# Editing a nanobody against a DDE transposase family protein

The target is a DDE transposase family protein from Cyanobacteriota.

Target sequence: MSRVSINRGWWAIMSGSERWYVVKRPNAQCQILTEDELEKIQTTSPSETVEHWGPFTSEGEAIARRVGLIRSGKCQPS

Starting nanobody, numbered sequentially: QVQLQESGGGLVQPGGSLRLSCAASGFKILYFVMSWVRQAPGEGREWVSSIGGLTDDTYYADSVKGRFTIARDNVKNTLYLLMDSLKSDDTAVYYCARYSRISGEFDSWGQGTQVTVSS

Predicted structure:
């Protein structure tokens, strides 16, 4: 039938898809990314160490954090 | 060259404990949902536990809650399953698997390690 039996615990994992991060890229500029987008970076560039802040429950919180990181000098402005 | 290699299985008496390890290479486990999945003789694969990607959130099948603990060491790039209070029903081959939220599938599997619980 299915390859892996999935139960109620698995549903909890799938329901957490809306986490946001501030991610410092190699050019020192910081992007607002979801968990899925971060996974994609690791899949395409597996040797890249990705400095990040989060998780945040909304994009707005990540945006606010990015502003603070720019002001503190941890991120370069766009 | 994603590779997953499990170890730590063995024969143990009911009530005993084991620690399974899964050494990962070719990717960093921090960025993926890492999972343990088991397969008992003559049965399909059953999800056991996961640890969330960038978070330390942990999730367990009802059959193992309170007895098993998933953990990871991001420096050693190694996933663990600490199994306590083992029962005969826990007898299975235990696989380490990488889940991709993008593909919606387990996209890499180890070879498995046998855990046998018998008196």
């Amino acid at each position: 039938m299915s390859r892996v039996s999935i139960n109620r615990g698995w549903w909890a994992i799938m329901s957490g898809s809306e986490r946001w991060y501030v991610v410092k890229r190699p050019n020192a500029q910081c992007q607002i990314l979801t968990e899925d987008e971060l996974e994609k970076i690791q899949t395409t560039s597996p040797s890249e160490t990705v400095e990040h802040w989060g998780p945040f429950t909304s994009e707005g919180e990540a945006i606010a954090r990015r502003v603070g990181l720019i002001r503190s000098g941890k991120c370069q402005p766009s | 060259q994603v590779q997953l290699q499990e170890s730590g299985g063995g024969l143990v008496q009911p009530g005993g404990s084991l620690r399974l390890s899964c050494a990962a290479s070719g990717f960093k486990i921090l960025y993926f949902v890492m999972s343990w999945v088991r397969q008992a003789p003559g049965e399909g694969r059953e999800w056991v536990s996961s640890i969330g990607g960038l978070t330390d959130d942990t999730y367990y099948a009802d059959s193992v809650k309170g007895r098993f603990t998933i953990a990871r060491d991001n420096v050693k790039n190694t996933l663990y399953l600490l199994m306590d209070s083992l029962k005969s029903d826990d007898t299975a081959v235990y696989y380490c698997a990488r889940y991709s939220r993008i593909s919606g599938e387990f996209d890499s599997w180890g070879q498995g390690t046998q855990v046998t619980v018998s008196s």

None of these binders has been made or assayed, so every structure and binding effect is a prediction.

## 1. What does F32H+F106V do?

Predicted binding is weaker, and the starting design remains the incumbent. The edits remove phenylalanines from the binder's CDR1 and CDR3 loops. Neither design can be placed reliably on the target, so contacts cannot explain the result.

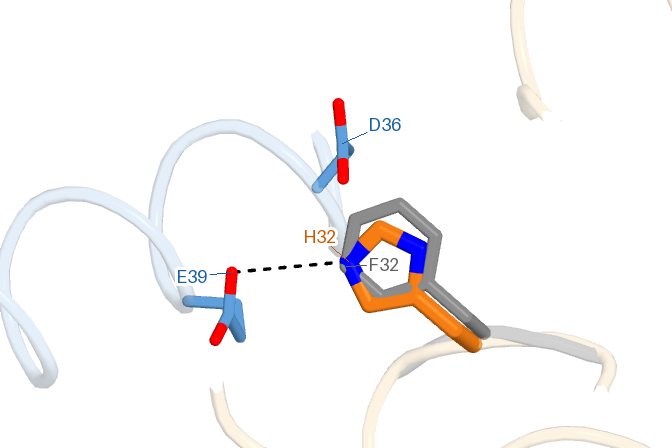
F32H near target Asp36 and Glu39, with the old binder laid onto the new pose, the old side chain gray, the new one orange and target residues blue. The close-ups each come from a single predicted structure, whose polar contacts are dashed; the discussion ignores those that don't recur across predictions.

## 2. How does Y31F+T55V fare?

The modelled interface improves, making this the incumbent. A credible pose emerges, with Phe31 in CDR1 against target Gln42 and Val50, and Val55 in CDR2 against target Arg19 and Pro55. Both edits remove a hydroxyl, which may ease burial, but this step cannot separate their effects.

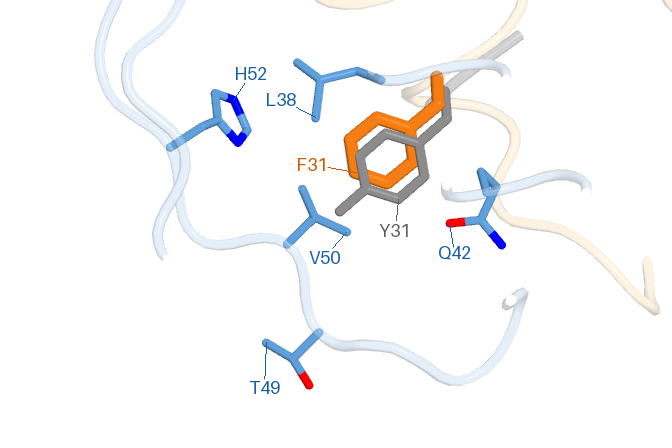
Y31F among target Leu38, Gln42, Val50 and His52.

## 3. What follows from Y99W+R101N?

This CDR3 pair is predicted to impair binding and is dropped. In the incumbent, Tyr99 rests on target Trp10 and Met14, while Arg101 forms a salt bridge with target Asp36 and a backbone hydrogen bond to Glu39. The variant has no dependable pose. Either tryptophan's bulk or the lost charge could be responsible.

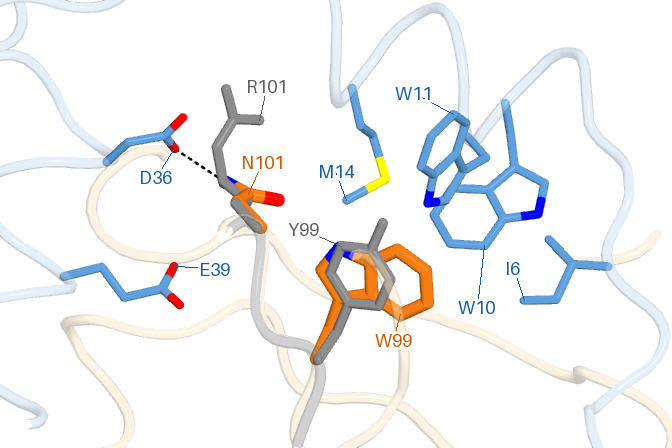
Y99W+R101N with target Trp10, Met14, Asp36 and Glu39.

## 4. What about R101Y alone?

Predicted binding is far weaker, so the incumbent stays. Tyrosine cannot reproduce arginine's salt bridge to target Asp36, and the binder's placement becomes uncertain. This acidic stretch of helix probably favors a long, positively charged side chain.

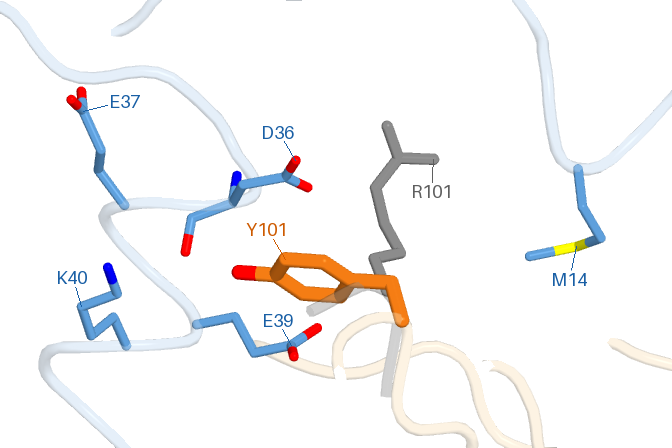
R101Y laid onto the earlier design's pose, near target Asp36, Glu37 and Glu39.

## 5. How does K28L+R101Y compare?

It is expected to be a much weaker binder than the incumbent and is set aside. Lys28 in CDR1 lies against target Gln42 before the edit, and no reliable pose remains afterward. R101Y is very costly alone, so leucine's own effect is unclear.

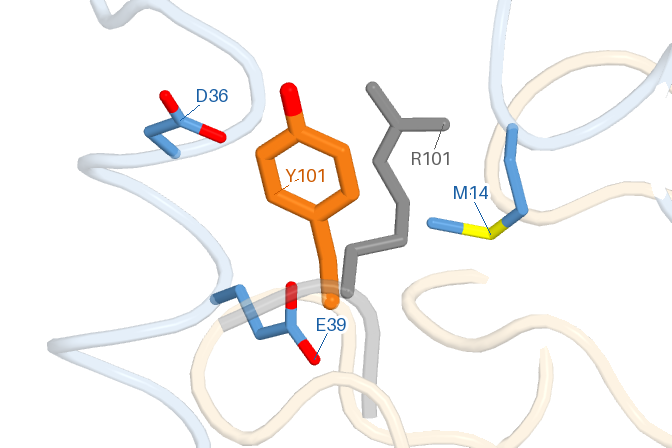
R101Y beside target Met14, Asp36 and Glu39.

## 6. What happens with F31L+I102N?

The modelled interface deteriorates sharply, and neither edit is kept. The incumbent's Phe31 meets target Gln42 and Val50, while its Ile102, in CDR3, lies along target Glu39 and Lys40. A smaller side chain at 31 and a polar one at 102 might loosen this packing, but the variant's pose is too uncertain to tell.

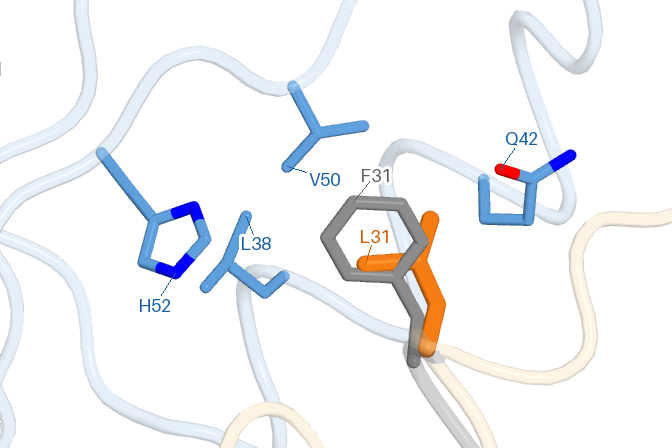
F31L with target Leu38, Gln42, Val50 and His52.

## 7. Where does S100L lead?

Predicted binding is stronger, and the edit is carried forward. Ser100 in CDR3 hydrogen-bonds to target Glu39, whereas leucine only grazes Glu39 and Thr43. Elsewhere, binder Phe31 gains contact with target Leu38, and binder Ile102 stops packing against Glu39. The benefit may come from a shift in seating, since leucine's own contacts hardly explain it.

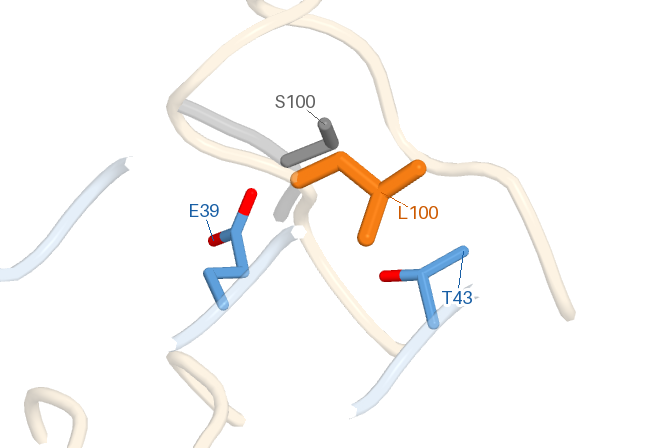
S100L next to target Glu39 and Thr43.

## 8. What is the effect of G52E+G53A?

The pair is predicted to improve binding and joins the incumbent. In CDR2, Gly52 has no lasting target contact, while Glu52 forms a salt bridge with target Arg19, though close to the like-charged Glu35. Binder Asp57 loses its own bridge to Arg19, and binder Ile102 regains its packing against target Glu39.

Ala53 brushes target Arg19 and Glu35, where glycine brushes only the latter. Replacing glycines may also stiffen the loop, but neither edit can be credited alone.

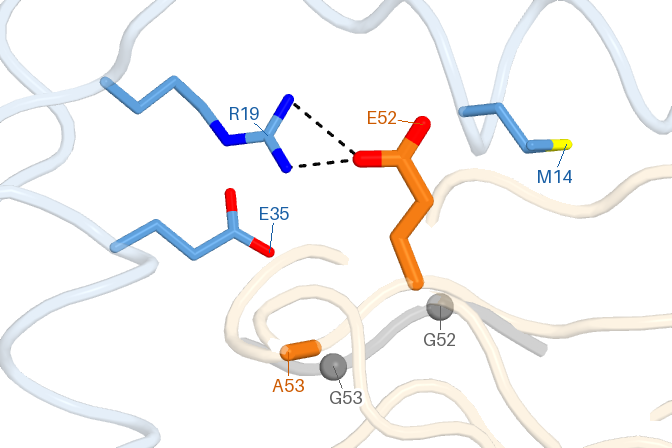
G52E+G53A with target Met14, Arg19 and Glu35.

## 9. How does L100I+I102V turn out?

Predicted binding is about the same, so the incumbent is retained. Ile100 skims target Glu39 and Thr43 just as leucine does. The shorter Val102 gives up packing against Glu39 but keeps the backbone hydrogen bond to it, along with contact with target Asp36 and Lys40. These conservative CDR3 edits seem to preserve what matters.

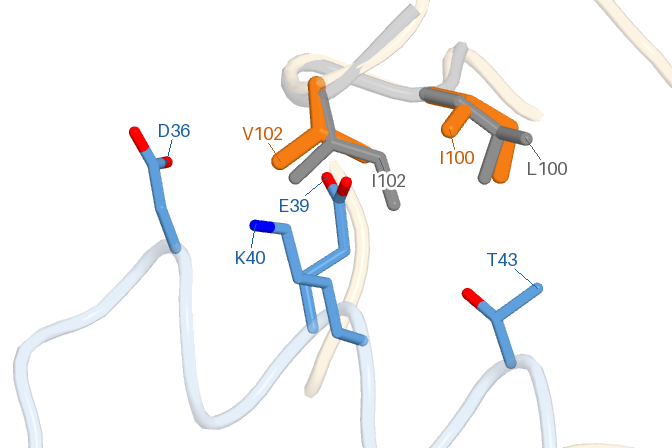
L100I+I102V along target Asp36, Glu39, Lys40 and Thr43.

## 10. What comes of F32S+L54Q?

The variant is expected to be a far weaker binder and is discarded. In the incumbent, Phe32 covers target Glu39, Gln42 and Thr43, and Leu54 in CDR2 nestles against target Tyr21, Leu38 and His52. With serine and glutamine there, no trustworthy pose remains. Lost nonpolar packing at either site is a plausible cause.

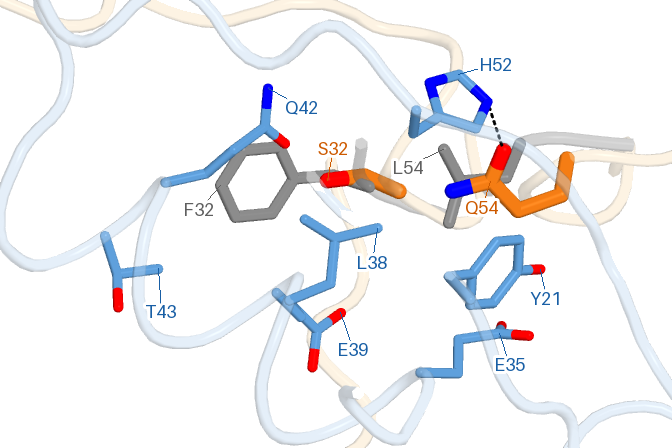
F32S+L54Q with target Tyr21, Leu38, Glu39, Gln42, Thr43 and His52.

## 11. What does K28R+E52Q do?

The modelled interface holds roughly level, and the incumbent stands. Binder Lys28 by now hydrogen-bonds to the backbone of target Glu48, whereas arginine makes only glancing contact with target Gln42. Gln52 leans on target Arg19 without a salt bridge. Relief of the repulsion from target Glu35 may offset these losses.

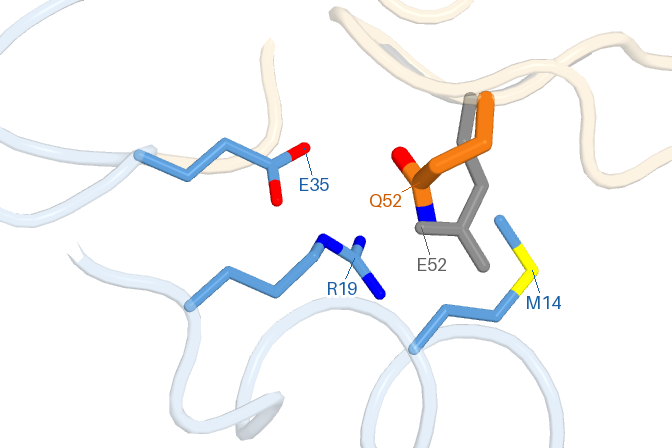
E52Q near target Met14, Arg19 and Glu35.

## 12. How does F27I+R101L fare?

Predicted binding is much weaker, and the pair is rejected. Position 27 in CDR1 makes no persistent target contact with either side chain. Leu101 sits against target Glu35 and Glu39 and keeps the backbone hydrogen bond to Glu39, but loses arginine's salt bridge to Asp36 and hydrogen bond to the Ile13 backbone.

Packing also lapses between binder Ile102 and target Glu39, and between binder Phe106 and target Trp10. Given step 4, losing arginine is the likelier cause, though F27I may contribute.

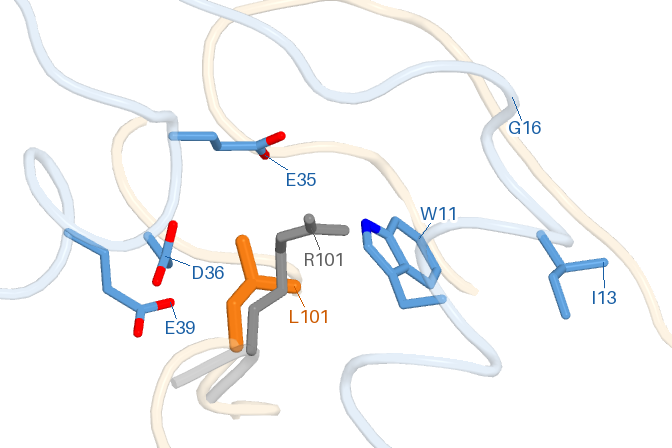
R101L with target Ile13, Glu35, Asp36 and Glu39.

## 13. What about V33T?

Predicted binding is essentially unchanged, and valine stays. This CDR1 position trades contact with target Ile13 for Trp10. Binder Asp57 regains its salt bridge to target Arg19, and binder Glu52 no longer sits close to target Glu35, yet no net benefit follows. Threonine's similar shape may be why it is tolerated.

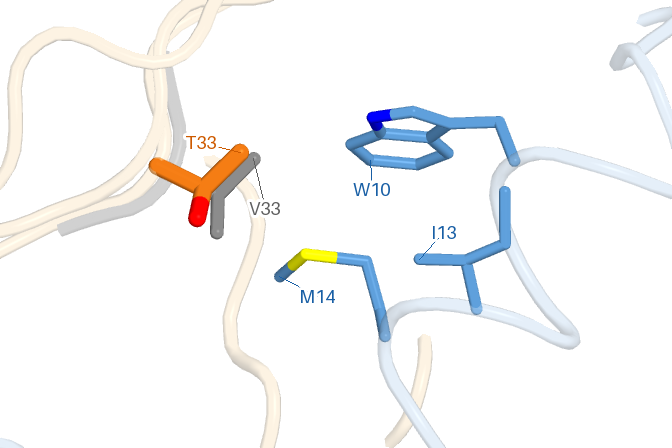
V33T beside target Trp10, Ile13 and Met14.

## 14. What happens with E52Q+I102T?

The modelled interface improves, and this variant becomes the incumbent. Thr102 keeps isoleucine's contacts with target Asp36, Glu39 and Lys40, including the backbone hydrogen bond, and adds a side-chain hydrogen bond to Glu39. Gln52 sheds both the salt bridge to target Arg19 and the repulsion from Glu35, touching them and Ile13 only lightly. Binder Leu54 gains contact with Glu35.

E52Q also appears in the neutral step 11, which hints that threonine helps, but neither edit is tried alone.

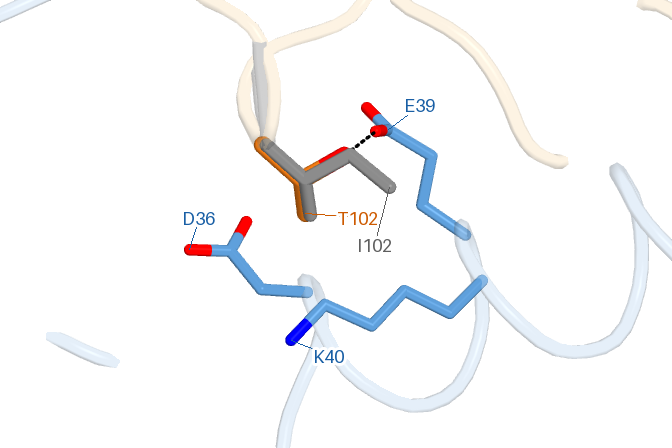
I102T with target Asp36, Glu39 and Lys40.

## 15. Where does L30N+T102R lead?

These edits are predicted to impair binding and are not adopted. In CDR1, Asn30 loses leucine's faint contact with target His52. Arg102 retains the packing and backbone hydrogen bond, but forfeits threonine's side-chain bond to target Glu39 and brings positive charge near target Lys40. That repulsion may matter, although L30N could share the cost.

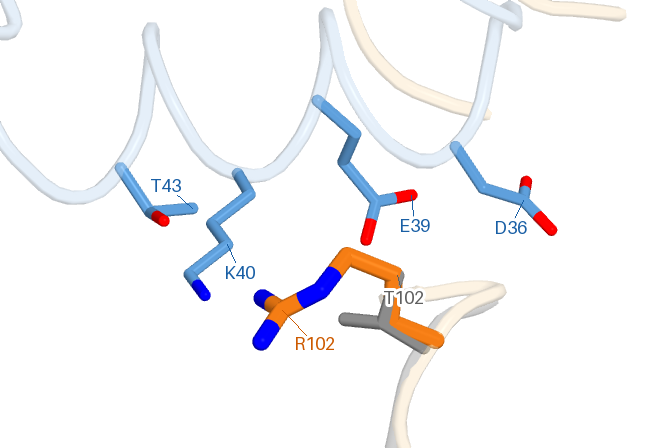
T102R among target Asp36, Glu39, Lys40 and Thr43.

## 16. What is the effect of F31Y?

Predicted binding is weaker, so the incumbent keeps phenylalanine. Tyrosine still meets target Leu38, Gln42 and Val50 and adds a hydrogen bond to the Val50 backbone. However, it loses target His52, and binder Leu54 loses target Glu35. The new bond apparently does not repay the disturbed packing and the cost of taking a hydroxyl out of water.

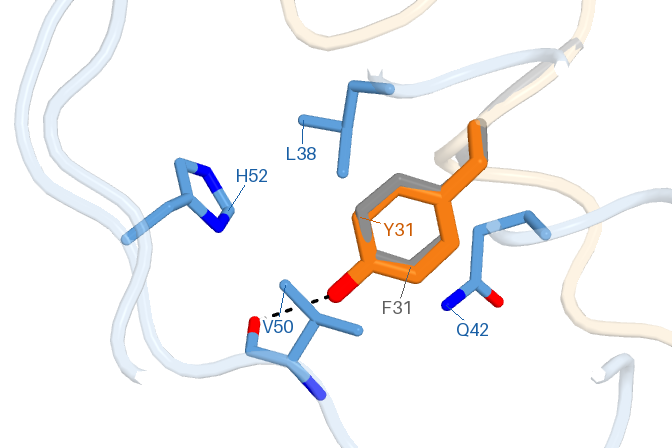
F31Y with target Leu38, Gln42, Val50 and His52.

## Which design comes out best?

The incumbent from step 14 carries Y31F+G52Q+G53A+T55V+S100L+I102T. It is expected to be a far stronger binder than the start, though its interface is modelled with only moderate confidence.

Final sequence: QVQLQESGGGLVQPGGSLRLSCAASGFKILFFVMSWVRQAPGEGREWVSSIQALVDDTYYADSVKGRFTIARDNVKNTLYLLMDSLKSDDTAVYYCARYLRTSGEFDSWGQGTQVTVSS

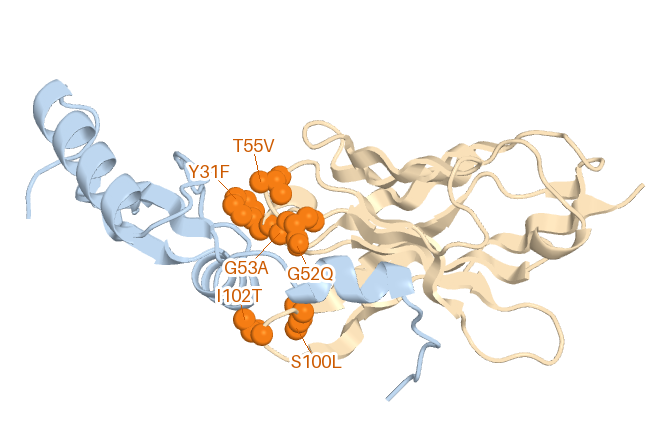
The final complex, with the target pale blue, the binder pale orange and side chains that differ from the start as orange spheres.

## What does this target want from a binder?

The predictions favor arginine at binder position 101, which in the final model pairs with target Glu35 and Asp36. Next to it, they favor a compact, branched residue at 102, with threonine able to hydrogen-bond to target Glu39, and leucine over serine at 100.

They also favor nonpolar packing from CDR1 and CDR2: Phe31 on target Leu38, Val50 and His52, Phe32 along the helix at Gln42, Leu54 by target Tyr21, and Val55 by target Pro55. Of these binder positions, only 31 is edited alone. Position 52 accepts glutamate or glutamine near target Arg19.

Binder Val37, Arg45, Trp47, Tyr59, Tyr99, Phe106 and Trp109, mostly aromatic, hold the target's N-terminal stretch from Ser2 to Ile13 in the model, although no step isolates their contributions.

The predictions argue most directly against removing the charge at 101 or adding a hydroxyl at 31. Paired edits also suggest avoiding polar replacements at 32 and 54, and asparagine or arginine at 102.